# Shaping a nanobody against the Streptococcus EXLDI protein

Target, EXLDI protein: MTYEEIKLRLLEDGIRSYKIFQGIKIYSHTVKTEDEQKQISKRVYLTKKQHYVYYERTDPNWYYWNKDRENANFDPSDINENTLFEVANDLESLTKYLGKDIIHRLAEKVKHGEVTEYLDI

Starting nanobody: QVQLVESGGGLVQAGGSLRLSCAASGSISNIHRLGWYRQAPGKQRELVAAIFGNGNTNYADSVKGRFTISRDNAKNTVYLQMNSLKPGDTAVYYCNLWQQEGEDYDQYWGQGTQVTVSS

A model of the two together, with the target as the first chain:
């Protein structure tokens, strides 16, 4: 496995902070809200110390907000940049965030050593 | 961390002009959007103008044709040229920045600069 420095921004009650650790991203999924104004990003990292990190954040969907518009009353600055951050000893503890099917697939990938990503860029 | 510093506010007579500047400093990354907001007493903050990394601009209807947003990419600075000012333009003007690092976006605000337009 090739670990790298991961830096995650947390926003809690308007207070910005950062978590830094050595890890590998093993899951990433982004969905848009029904009105398409927001995107929710969900990530799981495997740490060098063999813990799991769940990280979730809500951001503007910039495809929606990047459009040239006659009326600039639509404003992404009011979109709440909420984050969730949890460190877990096992993947099963993250079932509450991702469901059984996703967690099962991740557990199989980790078991078989399939989570290593090599980026030659 | 990013700091935003506005300048150029002040008192001006109706029909006059002002140029606001906002300089971004600190850990500047890939600037996605710069904007100017204003808030008059007793009113909600509103977007005045925005400029994106690709050069696209947005303007509030109330300022279209009178205000021009522009940026200097080398200086990480955004400008608001305000012409034909009206008493209704009186407000605190705030600079806003969104920057991108990978998939993540971060938002920053300046402290604000007062613009007062007298009749």
């Amino acid at each position: 496995m090739t670990y790298e420095e991961i830096k995650l921004r947390l926003l809690e009650d308007g207070i910005r902070s950062y978590k830094i650790f050595q890890g590998i991203k093993i899951y990433s999924h982004t969905v848009k809200t029904e009105d398409e104004q927001k995107q929710i990003s969900k990530r799981v990292y495997l740490t060098k110390k063999q813990h799991y990190v769940y990280y979730e954040r809500t951001d503007p969907n910039w495809y929606y907000w990047n459009k040239d518009r006659e009326n600039a009353n639509f404003d992404p600055s009011d979109i709440n940049e909420n984050t969730l951050f949890e460190v877990a000893n096992d993947l099963e503890s993250l079932t509450k965030y991702l469901g059984k099917d996703i967690i099962h697939r991740l557990a199989e990938k980790v078991k078989h050593g399939e989570v290593t990503e090599y980026l030659d860029i | 961390q990013v700091q935003l510093v506005e300048s150029g506010g002040g008192l001006v007579q109706a029909g006059g002009s002002l140029r606001l500047s906002c300089a971004a400093s600190g850990s500047i990354s890939n600037i996605h959007r710069l904007g100017w907001y204003r808030q008059a007493p007793g009113k909600q903050r509103e977007l005045v103008a925005a400029i994106f990394g690709n050069g696209n601009t947005n303007y509030a209807d109330s300022v279209k044709g009178r205000f021009t947003i522009s940026r200097d990419n080398a200086k990480n600075t955004v400008y608001l040229q305000m012409n034909s000012l009206k008493p209704g333009d009186t407000a605190v003007y705030y600079c806003n920045l969104w920057q991108q690092e990978g998939e993540d976006y971060d938002q920053y605000w300046g402290q604000g600069t007062q613009v007062t337009v007298s009749s």

The target site combines basic strand residues (Arg9, Arg16, Lys25, Arg43, Arg57), a helical patch (Trp62, Trp65, Asn66) and a loop carrying Phe74 and Asp75. All structures and binding effects here come from computation, not experiment.

Numbering is sequential along each chain, not by an antibody scheme. Mutated residues always belong to the binder, and their contact partners to the target. Each candidate is built on the incumbent, the best design so far.

## The helical patch and neighboring strands

The first candidate is p.Phe52Trp/p.Asp104Asn. In CDR2, Phe52 rests against Trp62 and Asn66; in CDR3, Asp104 forms salt bridges with Arg43 and Arg57. Prediction places the pair below the starting design. Trp52 adds contact with Trp65, but Asn104 only hydrogen-bonds to Arg43, so lost charge pairing may outweigh the extra packing.

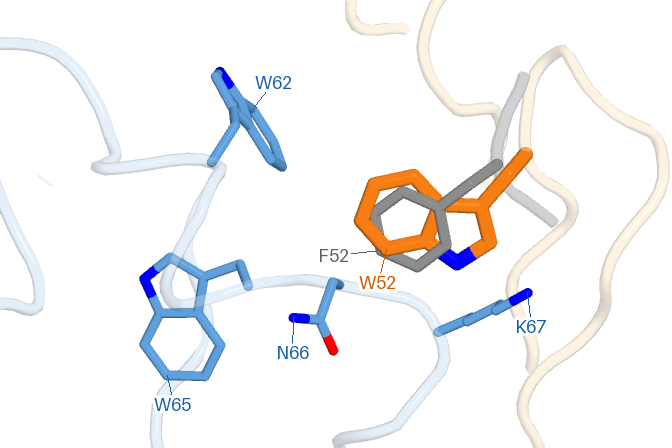
Mutation p.Phe52Trp near Trp62, Trp65 and Asn66, with the old side chain gray, the new orange and target residues blue. In every panel, a dashed line is a polar contact in that particular model; the discussion ignores those that don't recur across predictions.

In p.His32Lys/p.Tyr105Phe, both original residues, in CDR1 and CDR3 respectively, lie against Trp62. The binder is expected to bind more tightly, and both mutations carry forward. The Trp62 contacts persist, Phe105 adds Asp59, and binder Leu47 and Ala50 meet target Phe74. Broader packing may explain the gain, though neither mutation can be credited alone.

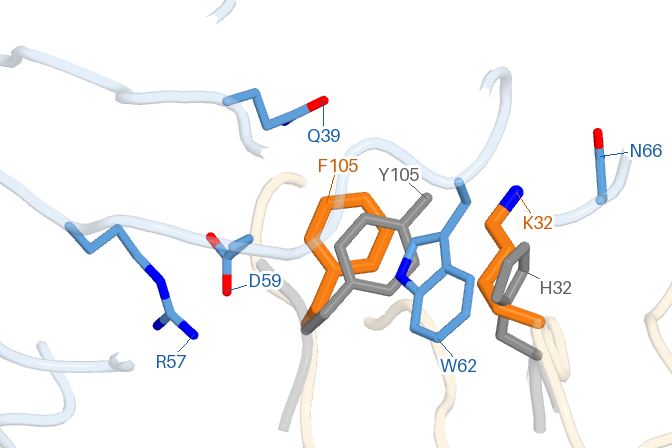
Mutations p.His32Lys/p.Tyr105Phe near target Arg57, Asp59 and Trp62.

## CDR2 and the acidic stretch of CDR3

Candidate p.Asn58Ile/p.Glu103Asp changes Asn58, which contacts Phe74, and Glu103, which bridges Lys25 and Arg43. Its estimated affinity is lower than the incumbent's. Ile58 merely grazes Arg69, Asp103 keeps only Lys25, and binder Leu47 and Ala50 leave the target loop. Shorter reach and lost packing probably both contribute.

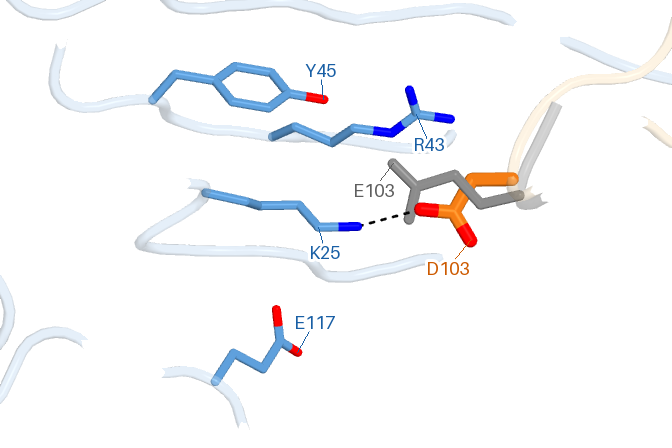
Mutation p.Glu103Asp near target Lys25 and Arg43.

In p.Asn54Asp/p.Asp106Ser, Asn54 starts hydrogen-bonded to the Asn66 backbone, and Asp106 paired with Arg9. The change is predicted to hurt binding. Asp54 hardly reaches Asn66, perhaps because its side chain cannot donate a hydrogen bond, and Ser106 holds Arg9 without a salt bridge.

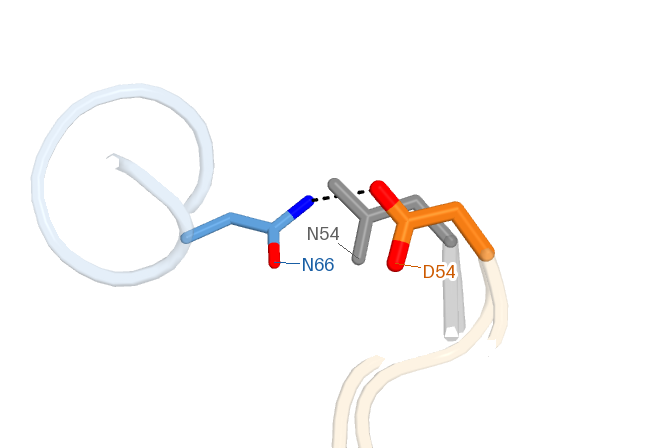
Mutation p.Asn54Asp beside target Asn66.

Next, p.Glu103Leu/p.Gln107Leu replaces the acid bridging Lys25 and Arg43 and a glutamine hydrogen-bonded to Glu81. Computation places it far below the incumbent. Leu103 lies against both basic residues, and the leucines make backbone hydrogen bonds to Arg43 and Arg16 respectively. Covering positive charges without balancing them is a likely cost.

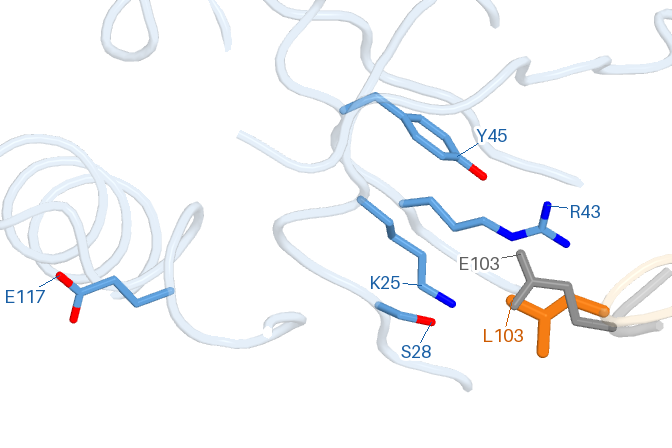
Mutation p.Glu103Leu near target Lys25, Arg43 and Tyr45.

Candidate p.Glu103Asp/p.Asp106Tyr alters that same bridging acid and the partner of Arg9. The binder is expected to bind less tightly. Asp103 keeps both bridges this time, while Tyr106 only leans on Arg9 and binder Gln107 loses target Glu81. These lost polar contacts may be responsible.

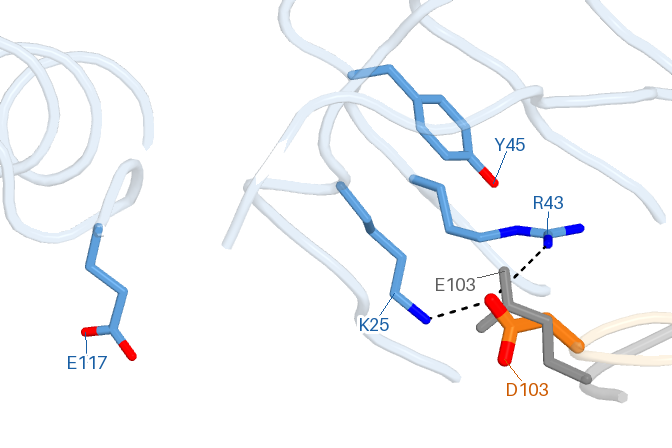
Mutation p.Glu103Asp among target Lys25, Arg43 and Glu117.

In p.Phe52Ile/p.Asp104Glu, the original ring spans Trp62, Trp65 and Asn66, and the aspartate bridges Arg43 and Arg57. Estimated affinity falls below the incumbent's. The binder shifts, and Glu104 retains both bridges, but Ile52 reaches only Asn66. Losing aromatic packing against the tryptophans is a plausible cause.

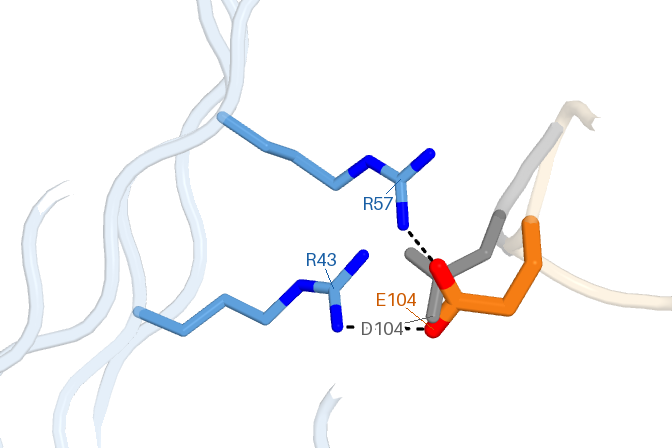
Mutation p.Asp104Glu beside target Arg43 and Arg57.

## The helix and adjoining loop

Candidate p.Arg33Asn/p.Asp106Tyr changes CDR1's Arg33, which rests on Trp62, and the acid paired with Arg9. In the model, this neither helps nor hurts binding appreciably. Both new residues touch the same partners, while the binder repositions and its Asn58 gains target Asn71 and Ala72. Those contacts may offset the missing salt bridge. The incumbent stays.

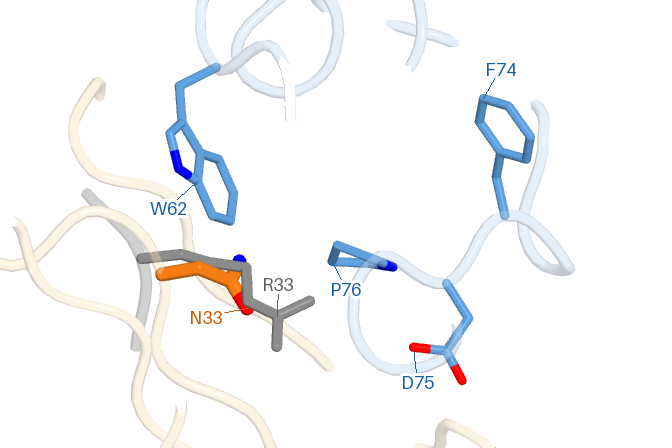
Mutation p.Arg33Asn near target Trp62, Phe74 and Pro76.

In CDR2, p.Asn56His/p.Tyr59Phe replaces Asn56, which bonds to the Asn66 backbone and touches Asp68, and Tyr59, which skims Phe74. Prediction places it about level with the incumbent, which is retained. His56 makes only glancing contacts and Phe59 no lasting ones. New hydrogen bonds elsewhere, to target Ser77, may compensate.

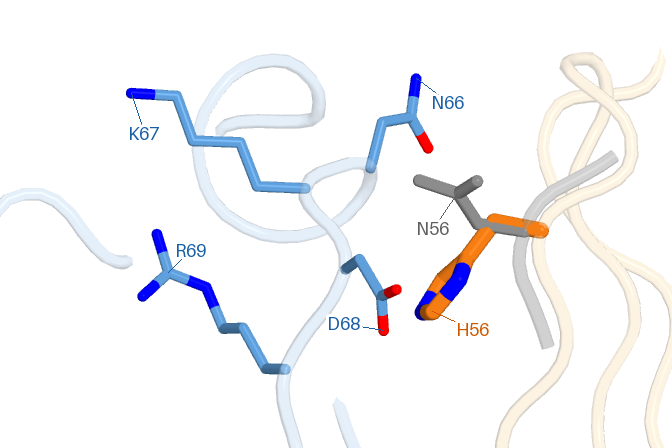
Mutation p.Asn56His near target Asn66, Lys67 and Asp68.

## Around target Arg57

Candidate p.Phe105Pro/p.Asp106Glu changes neighbors: Phe105 touches Asp59 and Trp62 and bonds through its backbone to Arg57, while Asp106 pairs with Arg9. The binder is expected to bind more tightly, and this becomes the incumbent. Pro105 gives up Trp62 but keeps the other contacts, and Glu106 bridges both Arg9 and Arg57. The longer acid's reach may help, as may proline's stiffening of the loop.

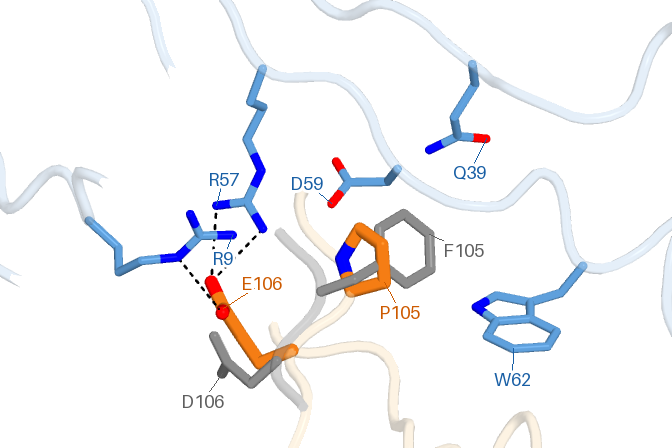
Mutations p.Phe105Pro/p.Asp106Glu near target Arg9, Arg57 and Asp59.

In p.Glu103Lys/p.Asp104Ala, the original acids together engage Lys25, Arg43 and Arg57. Estimated affinity is far lower than the incumbent's. No reliable bound arrangement emerges, so new contacts cannot be described. Removing two negative charges and adding a positive one probably sets CDR3 against this basic surface.

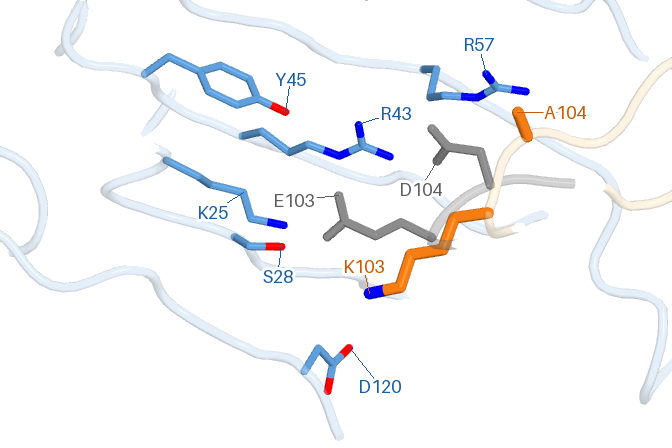
Mutations p.Glu103Lys/p.Asp104Ala with target Lys25, Arg43 and Arg57.

Candidate p.Arg33Ile/p.Pro105Phe replaces the arginine on Trp62 and the proline contacting Arg57 and Asp59. It is predicted to hurt binding. Ile33 adds Phe74 and Pro76, and Phe105 regains Trp62. However, binder Leu47 and Ala50 lose Phe74, and binder Phe52 loses Trp62, suggesting that new packing displaces old.

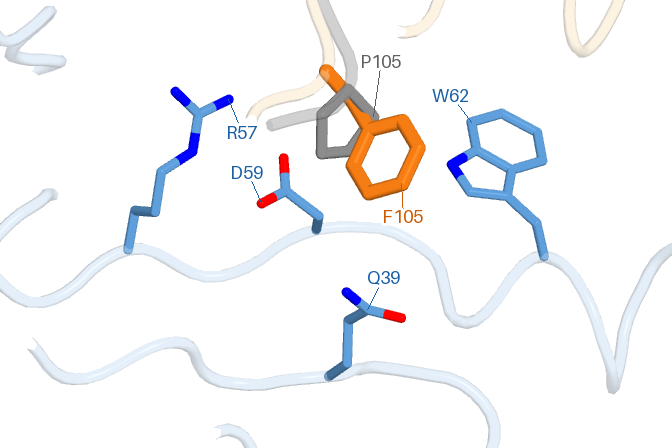
Mutation p.Pro105Phe near target Arg57, Asp59 and Trp62.

With p.Asp104Gly/p.Pro105Gly, the changes fall on the acid bridging Arg43 and Arg57 and the ring against Asp59. Computation ranks it below the incumbent. Gly105 makes backbone hydrogen bonds to Arg57 and Asp59, but Gly104 scarcely meets the arginines. Lost charge and a floppier loop are likely costs.

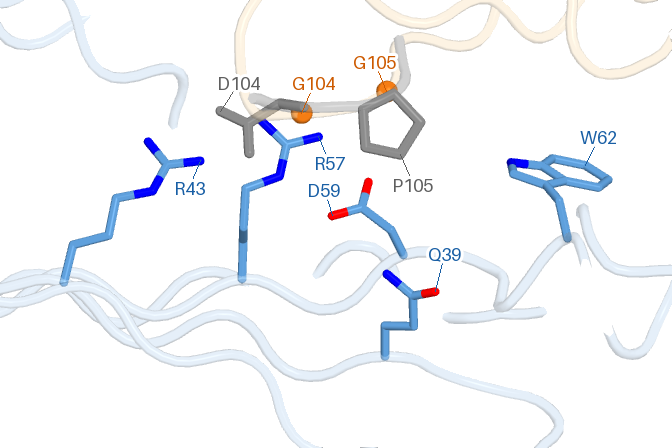
Mutations p.Asp104Gly/p.Pro105Gly near target Arg43, Arg57 and Asp59.

Candidate p.Asp104Glu/p.Glu106Leu alters two acids that share Arg57 and also pair with Arg43 and Arg9 respectively. The binder is expected to bind far less tightly. Glu104 keeps Arg57 but trades Arg43 for Arg9, which Leu106 simply lies against. One acid apparently cannot cover all these arginines.

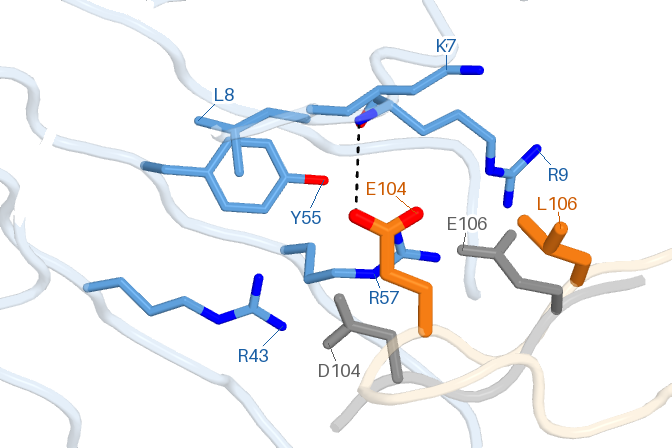
Mutations p.Asp104Glu/p.Glu106Leu near target Arg9, Arg43 and Arg57.

In p.Trp98Arg/p.Glu106Tyr, CDR3's Trp98 starts against Pro60 and Trp62, and Glu106 bridges Arg9 and Arg57. Estimated affinity drops far below the incumbent's, and the binder cannot be placed with confidence. Losing hydrophobic packing while making CDR3 more positive is a plausible explanation.

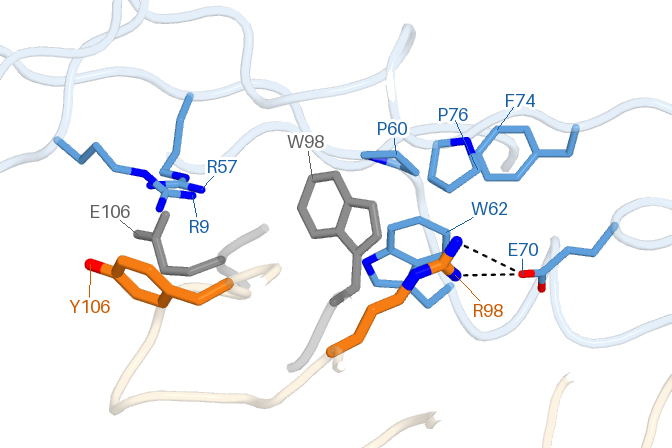
Mutations p.Trp98Arg/p.Glu106Tyr with target Arg9, Arg57, Pro60 and Trp62.

Candidate p.Tyr59Asp/p.Pro105Ala changes the tyrosine skimming Phe74 and the proline contacting Arg57 and Asp59. It is predicted to hurt binding. Ala105 preserves those contacts and the new aspartate brushes Ala72, but the binder shifts, taking its Leu47 and Ala50 off the target loop. That loss, or greater flexibility, may be the cause.

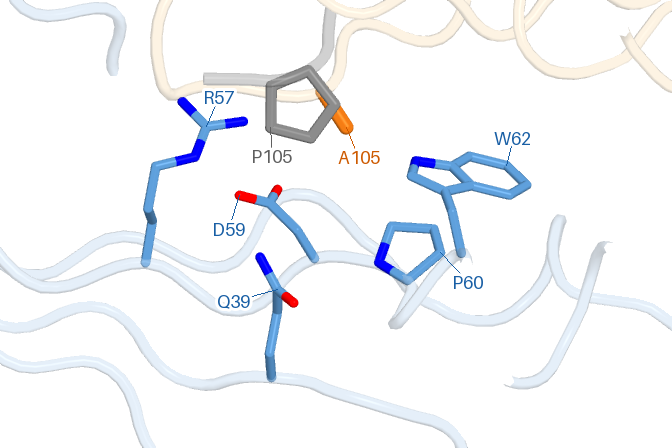
Mutation p.Pro105Ala near target Arg57, Asp59 and Pro60.

## The whole interface

The best design carries p.His32Lys/p.Tyr105Pro/p.Asp106Glu. It is predicted to bind better than the start, with moderate confidence in the modelled interface.

Final nanobody: QVQLVESGGGLVQAGGSLRLSCAASGSISNIKRLGWYRQAPGKQRELVAAIFGNGNTNYADSVKGRFTISRDNAKNTVYLQMNSLKPGDTAVYYCNLWQQEGEDPEQYWGQGTQVTVSS

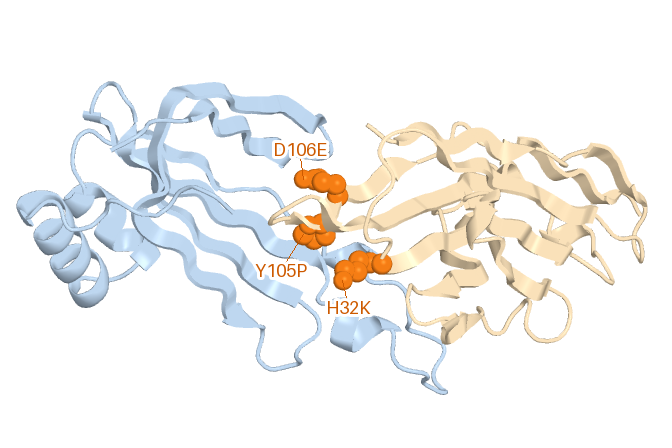
The final complex, with the target pale blue, the binder pale orange and side chains that differ from the start as orange spheres.

Because mutations come in pairs, individual preferences remain inferences. The predictions favor an acidic CDR3, with binder Glu103 facing target Lys25 and Arg43, Asp104 facing Arg43 and Arg57, and Glu106 reaching Arg9 and Arg57. Proline suits binder position 105, whose backbone bonds to target Arg57.

They also favor aromatic binder residues Phe52 and Trp98 around target Trp62, which binder Lys32 also touches, a hydrogen-bond donor at binder position 54, and binder Leu47 and Ala50 seated on target Phe74. They generally disfavor neutral or positive replacements for the CDR3 acids, and added packing that displaces existing contacts.